# A minibinder against a Chitinophaga rhodanese domain

The target is a rhodanese domain-containing protein from Chitinophaga.

Target sequence: MRITTTRLFGLAEIPAEEVRERLQQPDFYIYDNTPVSSYRRHHLPGATHLDPGDYSASDLAPDKAATLVFYCSDALCGAAPYAAKRARNMGFEHVYVMTAGISVWLRKGFPVESEIKSGAA

Starting binder sequence: QPFSDMSEEDQKSIVSQLVSIFSYMKRRARREGMSKEFLWNEFRELANKLGLSDEEARELFEKHYDQ

A model of the two together, with the target as the first chain:
């Protein structure tokens, strides 16, 4: 099992399959830490884009007891663990990183939302 | 676990993630007018949490600061 920045920061991980099962749960918030151009092309259903270094507590769920999930491109991307660590320091109680990133999500054929129509390129 | 004791694969993974994080830290530092010294202290603390020694952290910092 690979050592990850997520684990070294003391953060909990969540597998992509569990996120897929919980997409529509209340108080379950998904934050996309990929570049905004990537977010527009595809993101997890209901995910909000956040700049990992520039967001504030007011950009997150209003209830500190809500479940927050952060993800970025893949397991080599540090943006999501960094953003999640900041959320923990802001007082959010249930913060997770989907360490597999959107790359595994796409490879599994899981649904995405897009602001760009398929086939436009 | 010390960074030097990790496998080569784990070392590469940690370095890749730390460099990614450093990119965001540098952009914030530029926006807020942080000195190089303040940025170094912030980076050092993160690198130490990932198991890097001060020497290992300094090497990465200097390598990537101007990039």
């Amino acid at each position: 099992m690979r050592i990850t920045t997520t684990r070294l920061f003391g953060l909990a991980e969540i597998p992509a399959e569990e996120v897929r099962e919980r997409l529509q749960q209340p108080d379950f918030y998904i934050y996309d830490n990929t570049p905004v151009s990537s977010y527009r092309r595809h993101h997890l259903p209901g995910a909000t884009h956040l700049d990992p270094g520039d967001y504030s507590a007011s950009d997150l769920a209003p209830d500190k007891a809500a479940t927050l999930v952060f993800y970025c491109s893949d397991a080599l991307c540090g943006a999501a663990p960094y953003a999640a660590k900041r959320a923990r320091n802001m007082g959010f109680e249930h913060v997770y990183v989907m360490t597999a990133g959107i790359s595994v999500w796409l490879r599994k054929g899981f649904p995405v939302e897009s602001e760009i129509k398929s086939g436009a390129a | 676990q010390p960074f030097s004791d990790m496998s080569e694969e784990d070392q590469k993974s940690i370095v890749s993630q730390l460099v990614s994080i450093f990119s965001y830290m540098k952009r914030r530092a530029r926006r807020e007018g942080m000195s190089k010294e303040f940025l170094w202290n912030e980076f050092r603390e993160l690198a130490n949490k990932l198991g890097l020694s001060d020497e290992e952290a300094r090497e990465l910092f200097e390598k990537h600061y101007d990039q």

Nothing here is measured: all structures and outcomes are computed predictions.

## The binder's contacts with target L8, F9 and L76

The first variant makes two changes, R31K and L50E, to the starting design, which is the incumbent until another outranks it. R31, on the binder's helix 1, forms a salt bridge with target D54, while L50, on helix 2, rests against target T5, L8 and F9. If both changes are made, the binder is predicted to bind worse.

No reliable bound structure emerges. A carboxylate is probably costly to bury against leucine and phenylalanine, but lysine also offers fewer hydrogen bonds than arginine, so either change could be responsible.

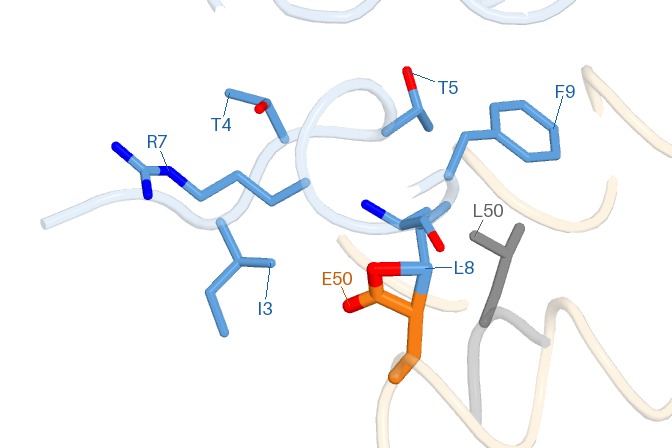
Binder change L50E, with the old side chain in gray, the new one in orange, and target residues including T5, L8 and F9 in blue. The close-ups each come from a single predicted structure, whose polar contacts are dashed; the text counts only contacts that most of the models share.

Next come D10R and I21L, both on helix 1. Binder D10 touches target I3, and binder I21 lies against target F9, G78 and Y82. This variant is one to drop, with far weaker predicted binding. Its placement on the target is uncertain, so contacts cannot explain the loss. The charge reversal may matter, or moving the branch point of the side chain at position 21 may spoil a close fit.

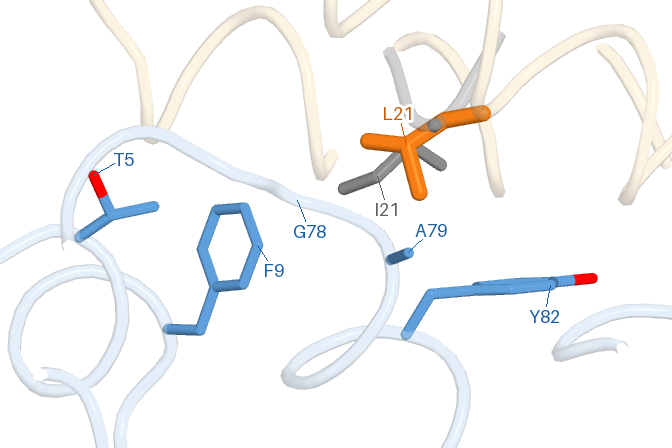
Binder change I21L beside target F9, G78, A79 and Y82.

L50I alone revisits the helix 2 leucine that meets target T5, L8 and F9. Here the computed binding is on par with the incumbent's, and the change is not kept. Binder I50 holds on to target L8 and F9 but loses T5, with small contact adjustments along helix 1. Another aliphatic side chain of the same size apparently covers this hydrophobic patch about as well.

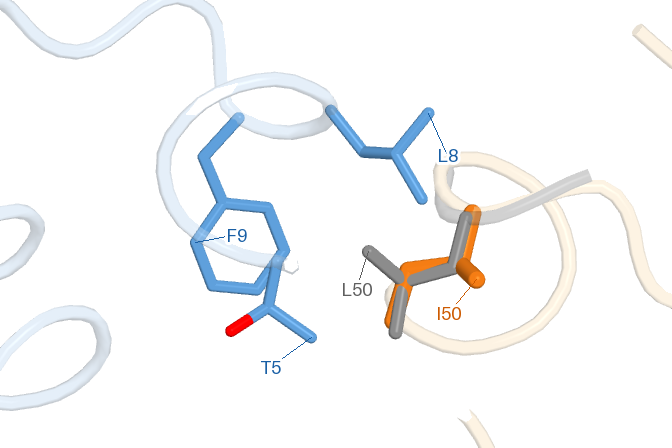
Binder change L50I with target T5, L8 and F9.

S16E replaces a helix 1 serine that hydrogen-bonds to the backbone of target L76. With this change, the binder is expected to bind about equally well, so the incumbent stays. The glutamate only grazes target L76, and the hydrogen bond is gone. That bond probably contributes little, as often happens when water can take a partner's place.

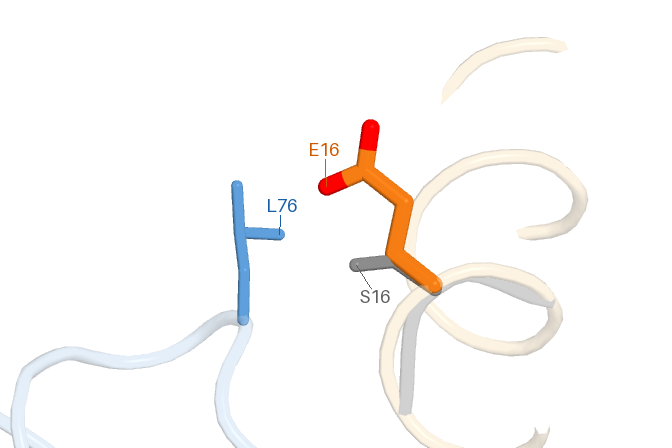
Binder change S16E next to target L76.

## Helix 1 between target L8 and the P52 loop

Y24I and L50K alter both helices. Binder Y24, on helix 1, leans on target P52 and A79, while binder L50 covers target T5, L8 and F9. The pair is dropped, since it is predicted to bind worse, and it yields no dependable complex. Both variants with a charge at position 50 have now lost ground, which suggests that the site prefers a nonpolar residue. Each carries a second change, however, and here losing the aromatic ring could also count.

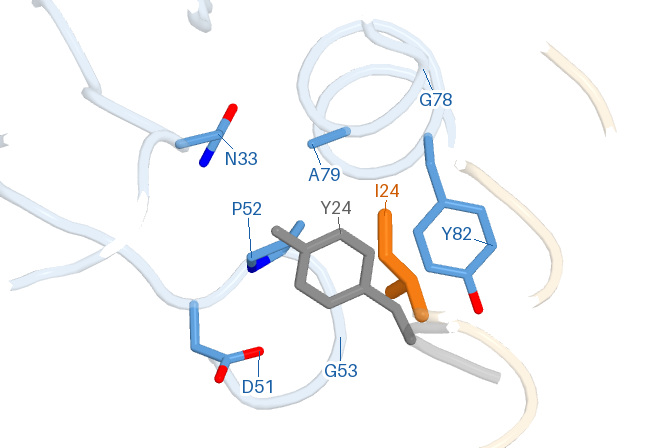
Binder change Y24I among target residues including D51, P52, A79 and Y82.

Q1F and R28W introduce two aromatic side chains. Q1, in the binder's N-terminal loop, only brushes target I3, and R28, on helix 1, is in marginal contact with target G53 and Y82. Modelled binding is level with the incumbent's, and neither change is carried forward.

Binder F1 now rests on target I3, and binder W28 on target G53 and D54. Elsewhere, binder Q17 loses its hydrogen bond to the backbone of target A75, binder I21 leaves target F9, and binder E32 comes near the like charge of target D54. The gains and costs may simply cancel.

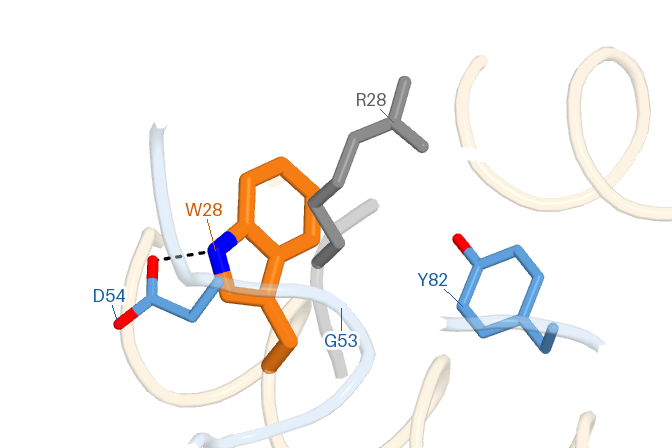
Binder change R28W with target G53, D54 and Y82.

I14Q puts an amide in place of the helix 1 isoleucine that contacts target L8. If this change is made, the binder is predicted to bind worse, and the incumbent stands. The variant has no trustworthy bound arrangement, but this time the loss belongs to a single change. Glutamine is probably a poor partner for a leucine side chain, which cannot replace the hydrogen bonds that an amide makes with water.

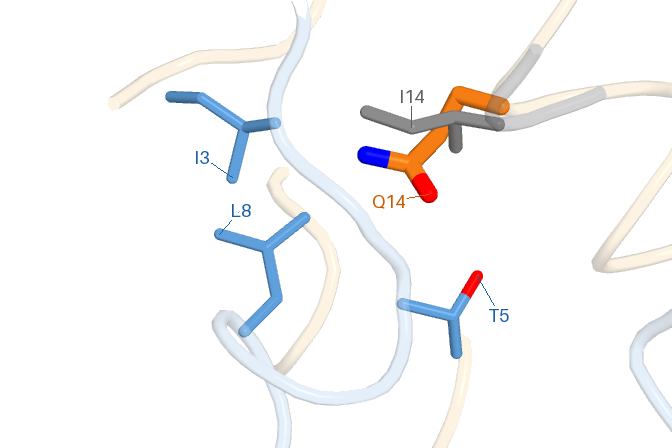
Binder change I14Q near target I3, T5 and L8.

Y24F removes just the hydroxyl from the tyrosine lying against target P52 and A79. The prediction is no gain and no loss, so the change is set aside. Phenylalanine keeps both contacts, and binder L46 picks up one with target Y82. The tyrosine hydroxyl seems to do little at this interface.

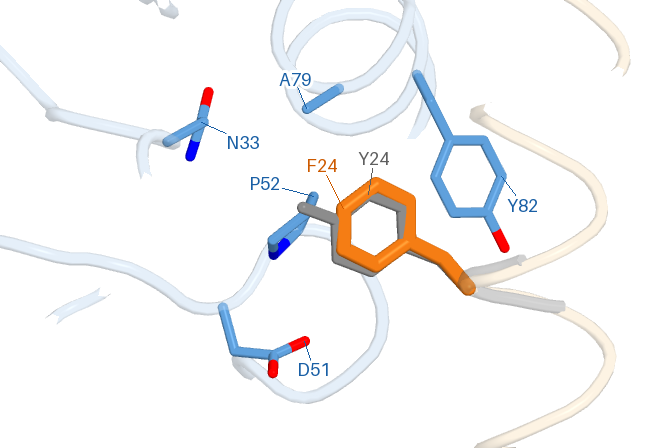
Binder change Y24F with target residues including D51, P52 and A79.

Y24S takes the whole ring away from target P52 and A79, leaving a short polar side chain. Its predicted binding is far stronger than the starting design's, and this variant becomes the incumbent.

The binder shifts on the target. Its S24 sits against target G53 and hydrogen-bonds to both target D51 and the G53 backbone. Binder Q17 trades its hydrogen bonds with target T5 and A75 for bonds to the backbone of target L76 and G78. Binder I21 reaches target A79, while binder M6 leaves target I3. A plausible reading is that either aromatic ring holds helix 1 away from the target loop, whereas serine lets it settle and supplies a hydroxyl at a useful distance.

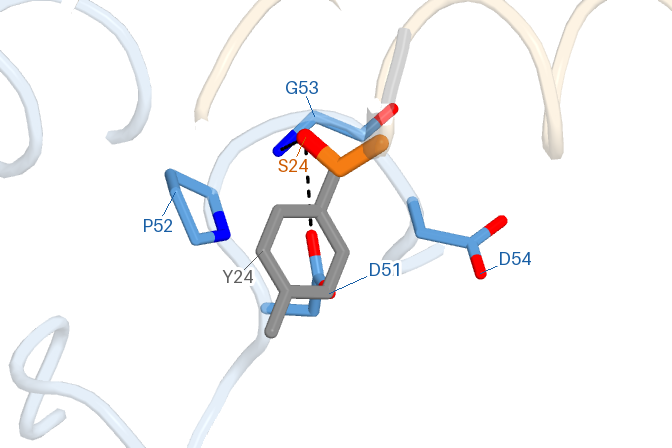
Binder change Y24S with target D51, P52, G53 and D54, the old binder superimposed on the new pose.

## The interface edges and the target's L76 loop

On the S24 background, M6W changes a loop residue that now lacks a lasting target contact. It comes with R31F, which replaces an arginine that both forms a salt bridge with target D54 and hydrogen-bonds to its backbone. With both changes, the binder is expected to bind far worse, and neither is kept.

The binder moves again. Its W6 lies against target I3 and L8, but its F31 finds no stable partner. Binder I14 and Q17 gain contacts with the target's I3 to T5 stretch, while Q17 loses its bonds to target L76 and G78 and binder I21 leaves target A79. The salt bridge may be missed, the tryptophan may draw the binder out of position, or both.

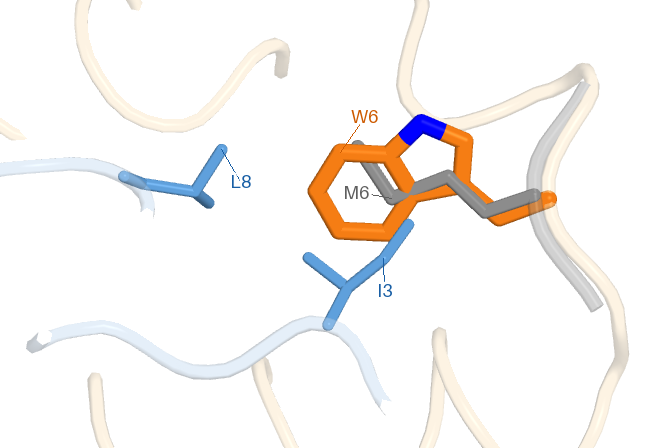
Binder change M6W with target I3 and L8, the old binder superimposed on the new pose.

Q17S shortens the helix 1 glutamine that bonds to the backbone of target L76 and G78 and touches C77. Alongside it, L46M replaces the helix 2 leucine against target F9 and Y82. This variant is dropped for weaker predicted binding.

Binder S17 retains only the bond to target G78. Binder M46 keeps the leucine's partners and, like binder I21 and L50, gains contact with target G78. Binder D10 meets target L76, and binder E45 leaves target F9. Serine's short reach or methionine's flexibility may outweigh the added contacts.

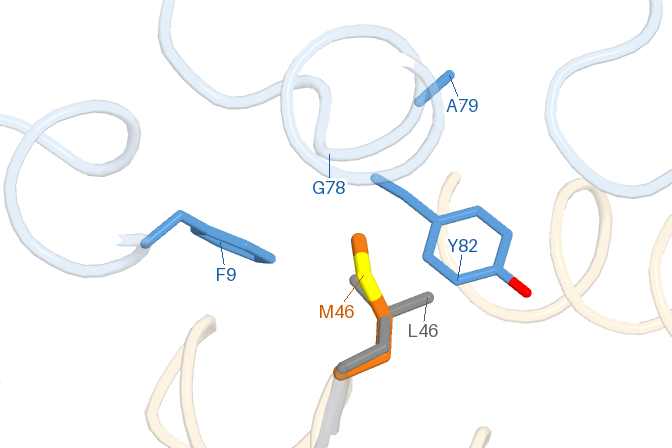
Binder change L46M with target F9, G78, A79 and Y82.

D10R returns, now paired with F38A. In the incumbent, D10 only skims target L76, and F38, on helix 2, has no persistent contact with the target. Computed binding is stronger than the incumbent's, so both changes join Y24S in a new incumbent.

Binder R10 lies along target L76 and hydrogen-bonds to its backbone, while binder A38 still has no regular partner. Binder Q17 loses contact with target C77, as does binder E45 with target F9. Arginine's reach is an attractive explanation, although an indirect effect of F38A cannot be excluded. The earlier loss with D10R involved a different companion change and a tyrosine at position 24, so it was no verdict on arginine alone.

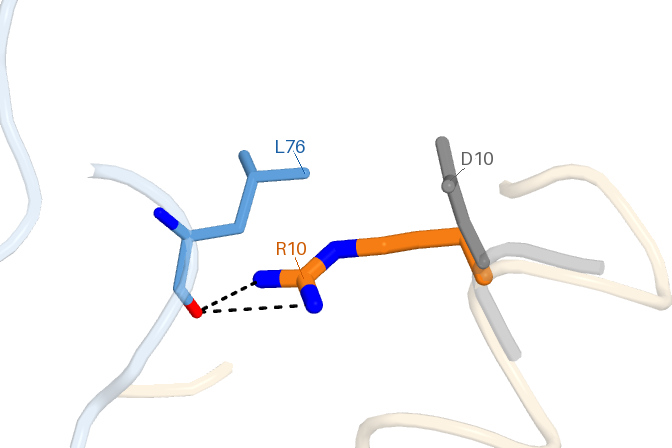
Binder change D10R beside target L76.

## The surface around target Y82 and G53

M25W enlarges a helix 1 methionine that sits against target Y82. If it is made, the binder is predicted to bind far worse, so methionine stays. There is no credible complex to inspect. A rigid indole probably cannot fit where a slender, flexible side chain lies beside the tyrosine.

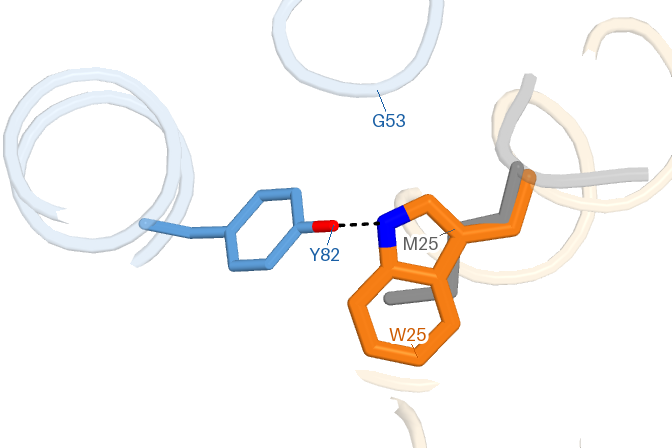
Binder change M25W with target G53 and Y82.

L46W places tryptophan on helix 2, where leucine touches target F9 and Y82. This is another variant to drop, with much weaker modelled binding. Binder W46 keeps both partners and adds target P81 and K85, yet binder Q17 loses its hydrogen bond to the backbone of target G78. The extra bulk may disturb the seating of helix 1. Touching more of the target does not guarantee a better fit.

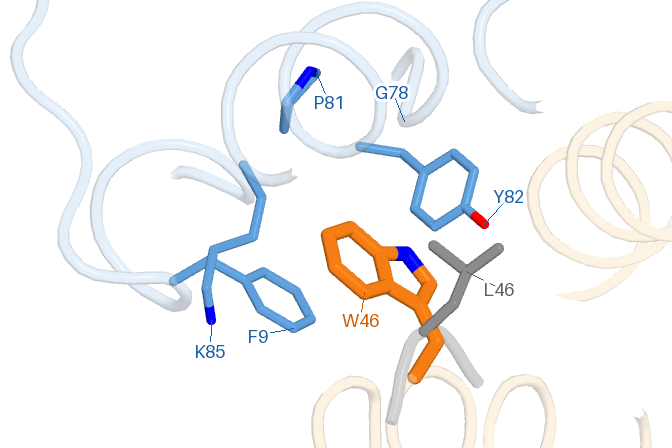
Binder change L46W among target F9, G78, P81, Y82 and K85.

Q17V and I21H alter successive turns of helix 1. Binder Q17 bonds to the backbone of target G78, and binder I21 nestles against target A79 and Y82. The pair's predicted binding is far weaker than that of the incumbent, which remains in place. No convincing placement is found. Valine's side chain cannot make the hydrogen bond, and histidine brings polar atoms into a largely nonpolar contact, so either or both could explain the result.

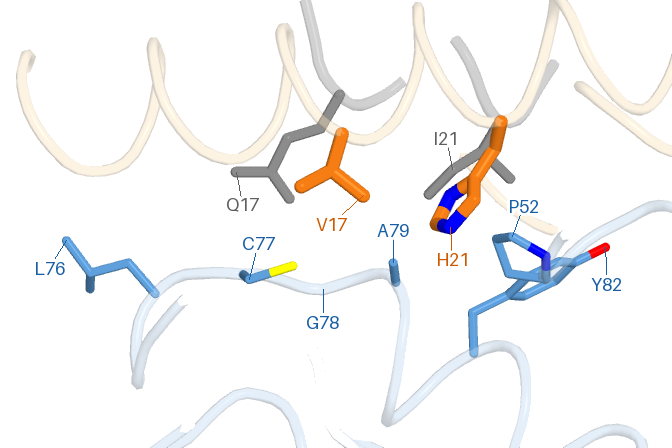
Binder changes I21H and Q17V with target residues including L76, G78, A79 and Y82.

E42M replaces a helix 2 glutamate that both touches target Y82 and hydrogen-bonds to it. With this one change, the binder is expected to bind far worse, and glutamate is retained.

Methionine scarcely reaches the tyrosine, and the effects spread to helix 1. Binder S24 and R28 both lose their hydrogen bonds to the backbone of target G53, and R28 also loses its bond to target Y82. The glutamate appears to support a polar network linking both binder helices to the target, which a nonpolar side chain of similar length cannot sustain.

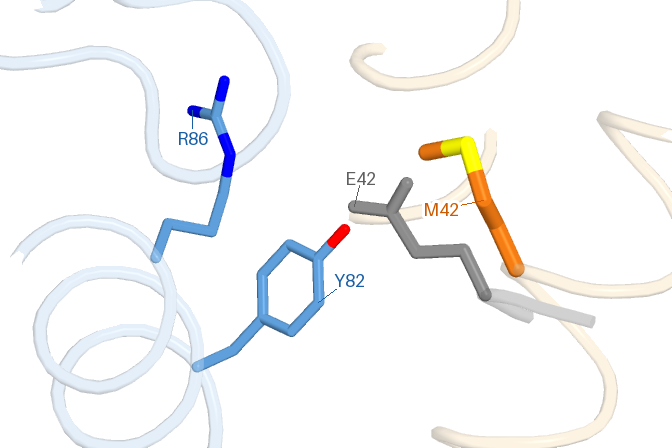
Binder change E42M with target Y82 and R86.

S24A removes the hydroxyl from the serine that bonds to target D51 and G53, and M25L replaces the adjacent methionine against target Y82. The variant is dropped, as its computed binding is far weaker.

Binder L25 still meets target Y82, but binder A24 now touches target P52 and Y82 in a shifted complex. Binder R10 lets go of target L76, and binder Q17 loses its bond to target G78. Hydrogen bonds from the starting design return, from binder S16 to target L76 and from binder Q17 to target T5. This suggests that small size alone is insufficient at position 24, although M25L may share the blame.

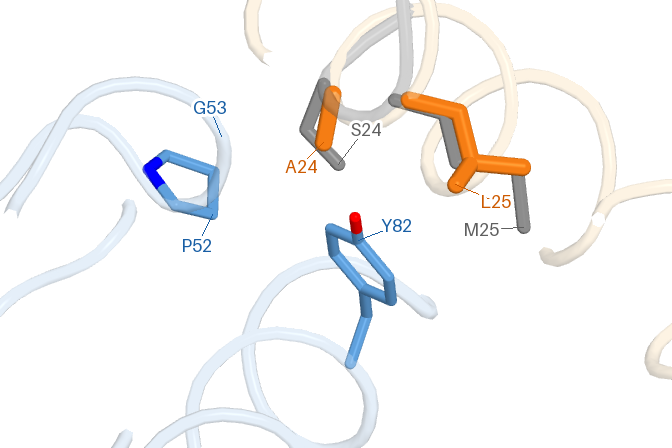
Binder changes S24A and M25L with target P52, G53 and Y82, the old binder superimposed on the new pose.

## The interface as a whole

The best design in the series carries D10R, Y24S and F38A. Its interface is modelled with confidence, and it is predicted to bind far better than the starting design.

Final binder sequence: QPFSDMSEERQKSIVSQLVSIFSSMKRRARREGMSKEALWNEFRELANKLGLSDEEARELFEKHYDQ

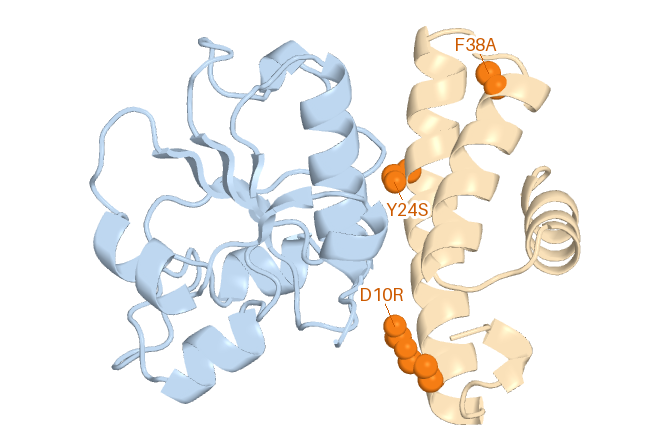
The final complex, with the target in pale blue, the binder in pale orange, and side chains that differ from the start as orange spheres.

The predictions favor a binder that meets the target's D51 to D54 loop with polar side chains. The clearest preference is for serine over an aromatic ring at binder position 24, with binder R27 and R31 nearby to pair with the target's aspartates. Further along helix 1, long hydrogen-bond donors, R10 and Q17, reach the target backbone at L76 and G78, though neither is tested alone.

Around target Y82, the favored binder has glutamate at 42 and arginine at 28 for hydrogen bonding, with medium-sized nonpolar side chains at 21, 25 and 46. In the starting design, aliphatic residues at 14 and 50 also suit the target's L8 and F9 patch. The predictions argue against tryptophan at binder position 25 or 46, methionine at 42 and glutamine at 14. Less certainly, because the changes come in pairs, they also argue against a charge at 50 and against giving up the hydrogen bonds at 17, 24 or 31.